Interviewer: A binder has to pay for stripping water from a protein surface that mixes greasy side chains with charges and exposed backbone. Here that surface belongs to the nitrogen regulatory IIA component of a Bacillaceae PTS system, and the binder is a nanobody.

The target is: MQDDSFYQIYSNAALSTKNEVYVFLSNVARLEDPLQKEAVVKQLIQREGQGSMLIAEHVVLPHIESNKVGKSQIILIRLLHSIESWDAETKDIRLIIGVLLKENEDVQIKQKIASFMRALADEEYVDRLLTIEEEADFYKQIKR

The starting nanobody is: EVQLVESGGGLVQAGGSLRLSCVASGIDFGLLFMAWYRQPPGNERDWVATILGDRTLYADSVKGRFTVSRDNAKNTLYLQMNSLEPEDTATYYCWDELRNIWGQGTLVTVSS

This is the structural model for those sequences.
């Protein structure tokens, strides 16, 4: 099986609210049981209740570790139109980076996630993710 | 088994400084995505700071006074707290966001 399930990339998503984003993430995630999507949405809401998911201007990083995740993955969603109000204090969101981690995941997979997270510390890289128009070029930025 | 242990808390006078440490053991990769939270007595846990690689984010109430840093060779996260105020009194927790593991906390008391 090819490794396409590690990165899922959506460069023109029409999502208008935080809840729509969480539902979308649960729909595209590789779950142990596809019928448990609502539970994954609840887990994302619970994680957000513990602290901000904002990691840069215009960028949120919804993330969980869960036994409902069948395969660890990074789901990148660049919005067609920004979400003007993610919540009361978080505005103008343009890029969502979902990180879904399987419980007891292999160290090599965790290291791939860590490498990706290190790249997000680079402001120029994040800016390129926000501004690249072509999906193929967007994908190439992630696969470096 | 991964564990996080905070230390460095104590009693300090207003205007003083403390440096908290959070030592990780049993980890299989570095401390790339970490946070500090605090719980004032009788209140809920509040976000203080986040470190993601070299990028740092701070709650408005601590900006300019607190600095988060990390030493991956020692598997240690730090919180340098300067110009402490009585409102900073709380139990401080570190959190490994990717591993979803909290430390047990270290108490900071700032006296007026």
């Amino acid at each position: 099986m090819q490794d396409d399930s590690f990165y899922q990339i959506y460069s023109n998503a029409a999502l208008s609210t935080k809840n729509e984003v969480y539902v979308f993430l649960s729909n595209v995630a590789r779950l142990e049981d596809p019928l448990q999507k609502e539970a994954v949405v609840k887990q994302l809401i619970q994680r957000e209740g513990q602290g901000s998911m904002l990691i840069a201007e215009h960028v949120v990083l919804p993330h969980i570790e869960s036994n409902k995740v069948g395969k660890s993955q990074i789901i990148l969603i660049r919005l067609l139109h920004s979400i003007e109000s993610w919540d009361a204090e978080t505005k103008d969101i343009r890029l969502i980076i979902g990180v879904l981690l399987k419980e007891n995941e292999d160290v090599q997979i965790k290291q791939k996630i860590a490498s990706f997270m290190r790249a997000l510390a680079d402001e120029e890289y994040v800016d390129r993710l926000l501004t690249i128009e072509e999906e193929a070029d967007f994908y190439k930025q992630i696969k470096r | 088994e991964v564990q996080l242990v905070e230390s460095g808390g104590g009693l300090v006078q207003a205007g003083g400084s403390l440096r908290l440490s959070c030592v990780a053991s049993g980890i299989d990769f570095g401390l790339l995505f970490m946070a500090w939270y605090r719980q004032p007595p009788g209140n809920e846990r509040d976000w203080v700071a986040t470190i993601l690689g070299d990028r740092t984010l701070y709650a408005d109430s601590v900006k300019g006074r607190f600095t988060v840093s990390r030493d991956n060779a020692k598997n240690t996260l730090y919180l340098q707290m300067n110009s402490l105020e009585p409102e900073d009194t709380a139990t401080y927790y570190c959190w490994d966001e990717l591993r979803n593991i909290w430390g047990q906390g270290t108490l900071v008391t700032v006296s007026s």

How should I read the comparisons?

Designer: Every structure and outcome is computed, with no binding measurement behind it. Each round modifies the current lead, the best design so far. Numbering is sequential along each chain, without an antibody scheme.

Interviewer: The starting design has no reliable pose, so its contacts are unknown. Round one is L52H/L98W, in CDR2 and CDR3. I only have budget for improvements. Does it qualify?

Designer: It doesn't; predicted binding goes down. The variant has no reliable pose either, so contacts cannot explain why.

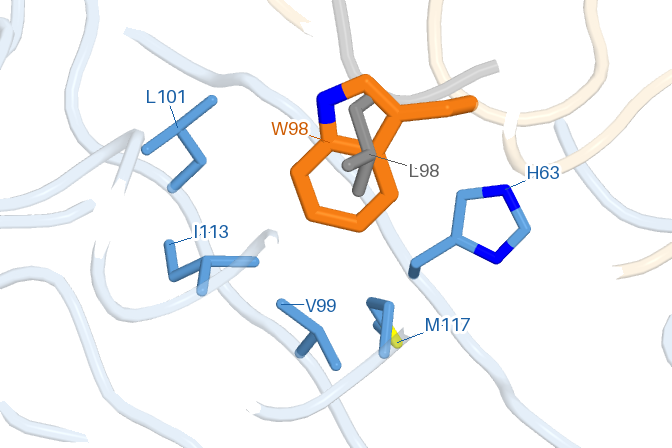
L98W is shown with the old side chain gray, the new one orange, and target H63, V99, L101, I113 and M117 blue. These views use one predicted model apiece and draw its polar contacts as dashes; the text goes by what most predictions agree on, which may be fewer bonds.

Interviewer: How does L52H alone rank against the current lead?

Designer: Below it in predicted binding, with the placement still uncertain.

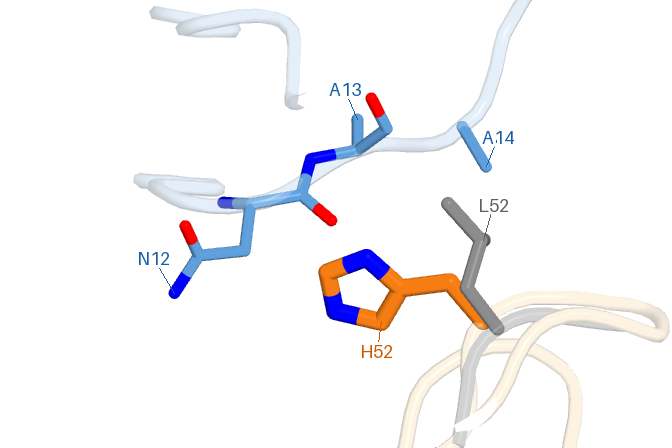
L52H is shown near target N12, A13 and A14, with the old binder laid onto the new pose.

Interviewer: Would L32M/E97D, in CDR1 and CDR3, mature affinity?

Designer: No, it is predicted to erode affinity. Both substitutions are conservative, and there is no dependable structure to interpret.

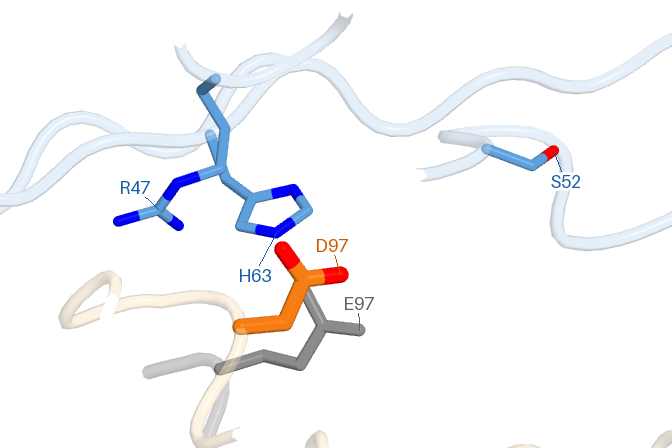
E97D is shown with target R47, S52 and H63.

Interviewer: Tell me if F33W/E97V, in those same loops, compromises binding.

Designer: It doesn't; it strengthens predicted binding and becomes the current lead. A well-defined pose appears, with binder W33 against target M53, I55, L61, H63 and M117. Binder V97 makes backbone hydrogen bonds to target R47 and H63. The larger ring plausibly covers this mostly hydrophobic patch better, and valine may avoid burying a charge, but neither can be credited alone.

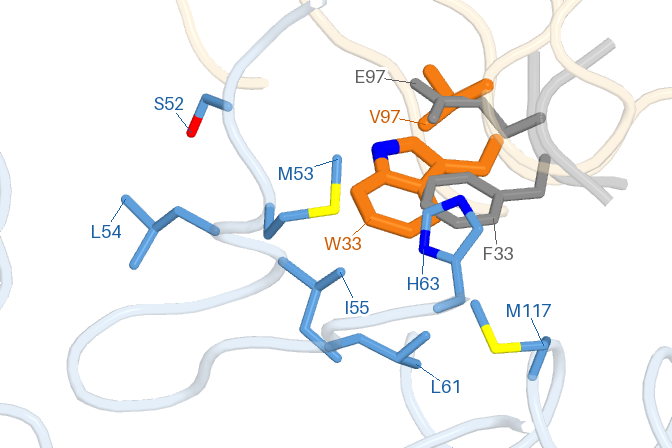
F33W/E97V is shown with target M53, I55, L61, H63 and M117.

Interviewer: Round five is R55Y/N100W. Binder R55, in CDR2, touches target A56 and A121, hydrogen-bonds to the L120 and A121 backbone, and forms a salt bridge with E123. Binder N100, in CDR3, touches target R47 and hydrogen-bonds to Q50. Is binding preserved, improved or reduced?

Designer: Greatly reduced, in the prediction, and the pose becomes uncertain. The aromatic rings probably cannot reproduce those polar contacts.

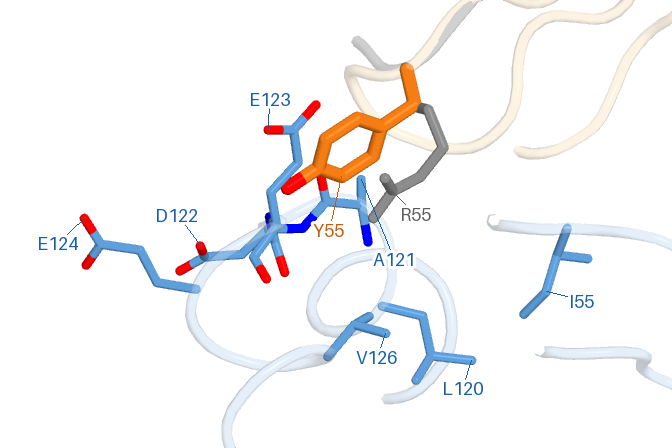
R55Y is laid onto the earlier pose beside target L120, A121 and E123.

Interviewer: W33N/V97K replaces the ring on the hydrophobic patch and the valine bonded to target R47 and H63. Does it earn a place in my budget?

Designer: It doesn't; expected binding falls, and no clear pose remains. Asparagine offers little nonpolar surface, and lysine may be repelled by target R47.

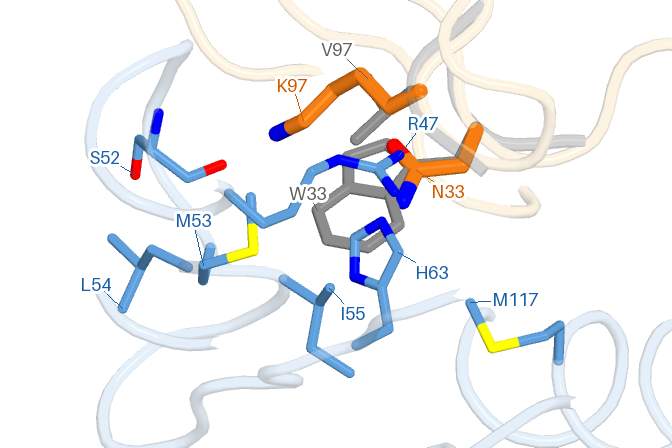
W33N/V97K is laid onto the earlier pose beside target R47, M53, I55, H63 and M117.

Interviewer: Binder F29, in CDR1, rests against target K110 and A114, while binder L57, in CDR2, grazes target L54. Where does F29I/L57Y rank?

Designer: Far below the current lead in predicted binding, without a settled pose. Either losing one ring or accommodating the other could be responsible.

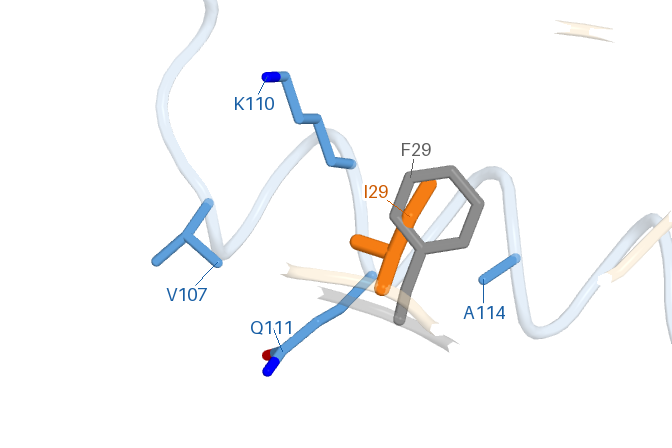
F29I is shown with target V107, K110, Q111 and A114.

Interviewer: R55G removes the arginine reaching target L120, A121 and E123. Is that affinity-maturing?

Designer: No, computed affinity erodes sharply, and the placement becomes unreliable. This single substitution shows that the arginine matters, probably through its hydrogen bonds and packing, though glycine may also loosen the loop.

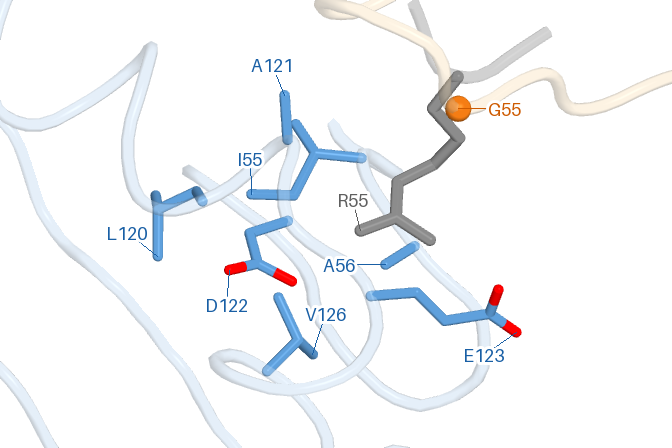
R55G is shown with target A56, L120, A121 and E123.

Interviewer: Binder L98 lies against target H63 and makes a backbone hydrogen bond to R47. Does L98N compromise binding?

Designer: Yes, predicted binding is severely compromised, with no trustworthy pose. Asparagine is close to leucine in size but polar, which suggests that this position needs a nonpolar surface.

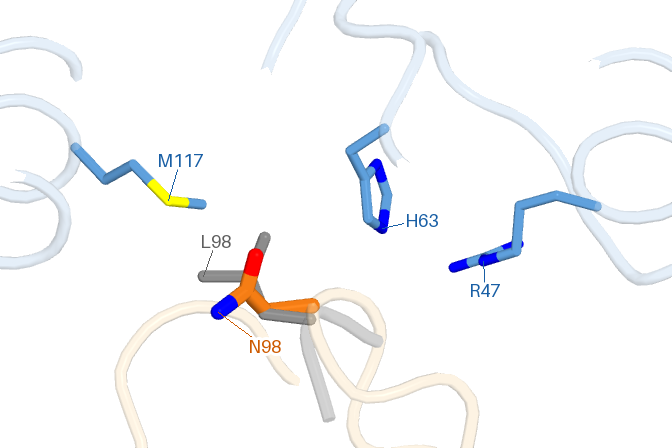
L98N is shown with target R47, H63 and M117.

Interviewer: L98V/N100E changes that same leucine and the asparagine contacting target R47 and Q50. What happens to binding?

Designer: It is predicted to be much reduced, and the pose is again unresolved. Valine may be too short to reach target H63, and glutamate loses the amide's hydrogen-bond donor, but their effects cannot be separated.

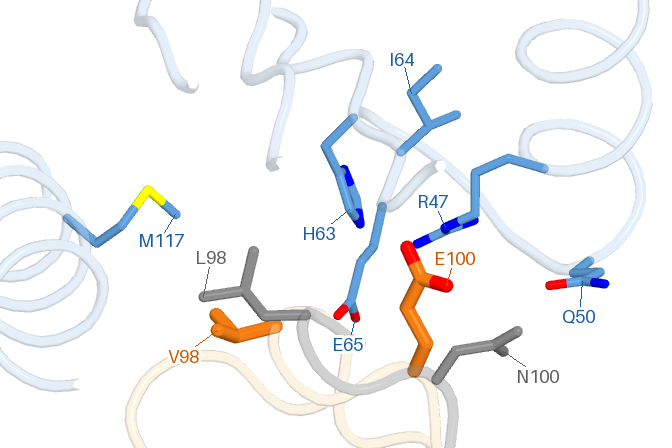
L98V/N100E is shown with target R47, Q50, H63 and M117.

Interviewer: Round eleven applies L52H/L98W to the current lead, where binder L52 touches target I55 and M117, and binder L98 contacts target H63 and R47. Does it qualify for my budget?

Designer: It qualifies; predicted binding rises greatly, and this becomes the current lead. Binder H52 fits against target I55, L120 and A121 and hydrogen-bonds to the M117 backbone. Binder W98 spreads across target H63, V99, I113 and M117, its backbone hydrogen bond now going to H63. Binder L32 loses contact with target A114.

Broader hydrophobic coverage and a new polar anchor could both contribute. The same pair fares worse on the starting design, so its benefit apparently depends on F33W/E97V being in place.

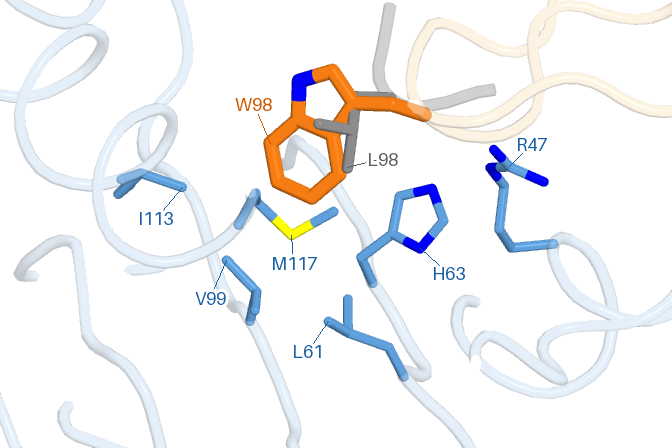
L98W is shown with target H63, V99, I113 and M117.

Interviewer: Binder W33 still covers its patch, and R55 now touches target A56 and hydrogen-bonds to the L120 backbone. How should W33L/R55M be ranked?

Designer: Far below the current lead in modelled binding, with no firm pose. Leucine probably covers too little of the patch, and methionine has no side-chain donor to replace arginine's.

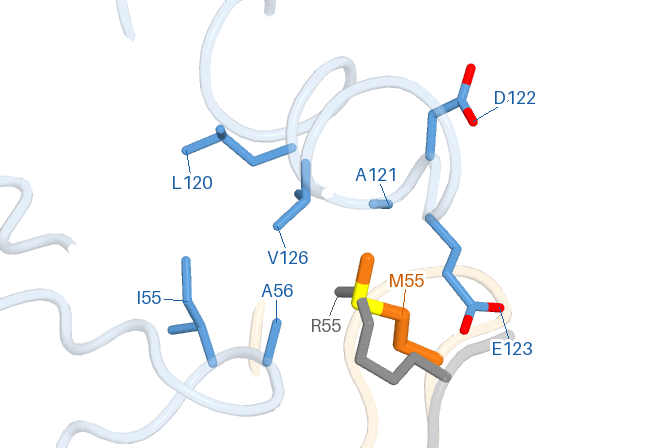
R55M is shown with target A56, L120, A121 and E123.

Interviewer: Binder L31, in CDR1, has no consistent target contact. Would L31F mature affinity?

Designer: Yes, it is predicted to, and it becomes the current lead. F31 makes no consistent contact either, and binder L32 stops touching target M117, so contacts don't explain the gain. An effect on loop shape is possible.

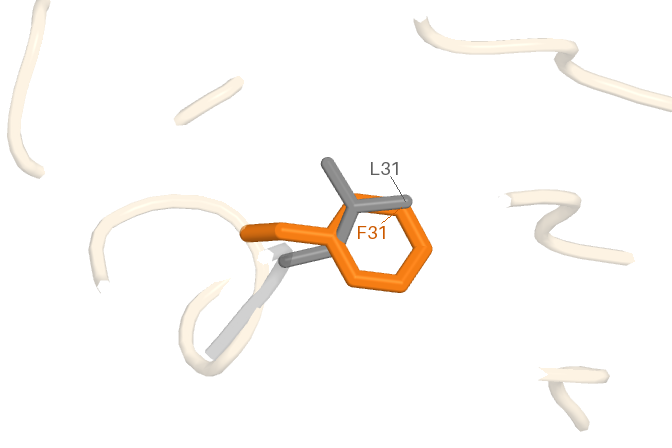
L31F is shown with no target residue close enough to draw.

Interviewer: Binder G53, in CDR2, just brushes target A121. Tell me if G53E compromises binding.

Designer: Yes, heavily, according to the prediction. The glutamate finds no stable partner, binder R55 loses its bond to the target L120 backbone, and binder L57 comes away from target A56 and E57. There may be no room for a side chain here.

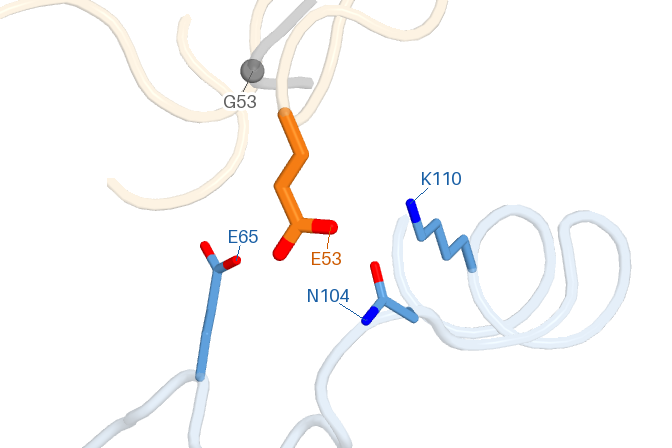
G53E is shown near target E65, N104 and K110, with the old binder laid onto the new pose.

Interviewer: D28T/G53E also changes a CDR1 aspartate with no lasting target contact. Is binding preserved, improved or reduced?

Designer: Predicted binding is greatly reduced, and the placement is uncertain. D28T does not rescue G53E, and its own effect is unknown.

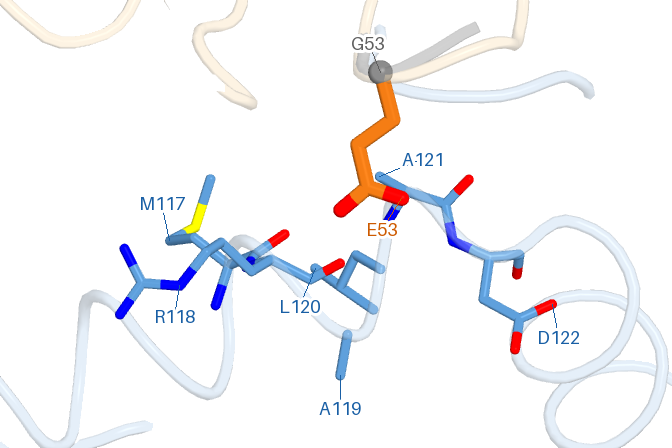
G53E is laid onto the earlier pose beside target R118, A121 and D122.

Interviewer: G53L puts an uncharged side chain at that spot beside target A121. Is it worth my budget?

Designer: No; expected binding drops steeply, leaving no clear pose. Since leucine and glutamate both fail, the likely cause is crowding or a backbone shape that needs glycine.

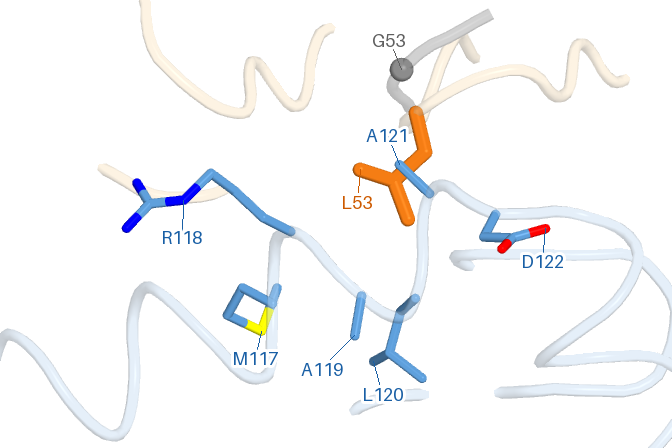
G53L is laid onto the earlier pose beside target R118, A121 and D122.

Interviewer: Binder L57 now sits against target L54, A56 and E57. Where does L57M rank?

Designer: Below the current lead in predicted binding. Methionine only skims target L54, and binder N100 loses its packing against target Q50, although binder F29 gains contacts with target V107, K110 and Q111. Branched leucine seems to fit this target loop better.

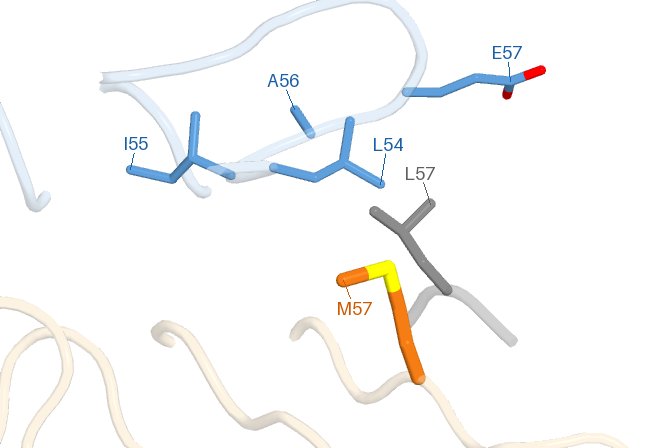
L57M is shown with target L54, I55, A56 and E57.

Interviewer: Which design comes out best overall?

Designer: The one carrying L31F/F33W/L52H/E97V/L98W, which has a confidently modelled interface and is predicted to bind far better than the start.

Its sequence is: EVQLVESGGGLVQAGGSLRLSCVASGIDFGFLWMAWYRQPPGNERDWVATIHGDRTLYADSVKGRFTVSRDNAKNTLYLQMNSLEPEDTATYYCWDVWRNIWGQGTLVTVSS

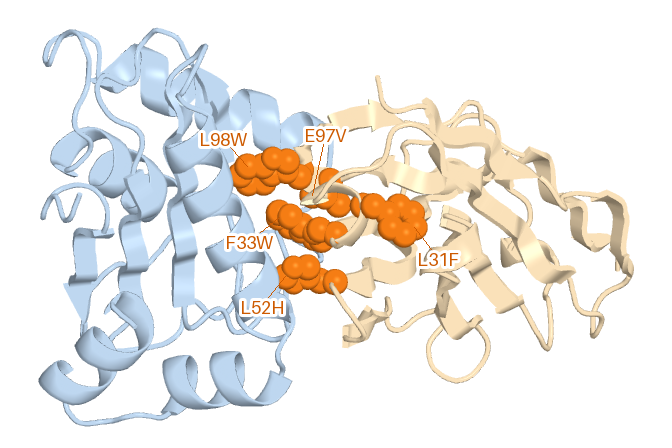
The final complex is shown with the target pale blue, the binder pale orange, and side chains that differ from the start as orange spheres.

Interviewer: So what does this target want from a binder?

Designer: The predictions favor large aromatics at binder positions 33 and 98, covering the mostly hydrophobic surface around target H63 and M117. Beside them, they favor donors to the target backbone, supplied by binder H52 and R55, with V97 bonding through its own backbone. W33 and V97 arrive together, as do H52 and W98, so their individual shares remain uncertain.

Around that core, the favored binder keeps G53, L57, F29 and N100, and has F31 away from direct contact. Its Y37 and W95 touch the target around G51 but are untested.

The predictions argue against bulk at binder position 53, removing the arginine at 55, a small polar residue at 98 and methionine at 57. On the weaker evidence of paired substitutions, they also discourage shrinking W33.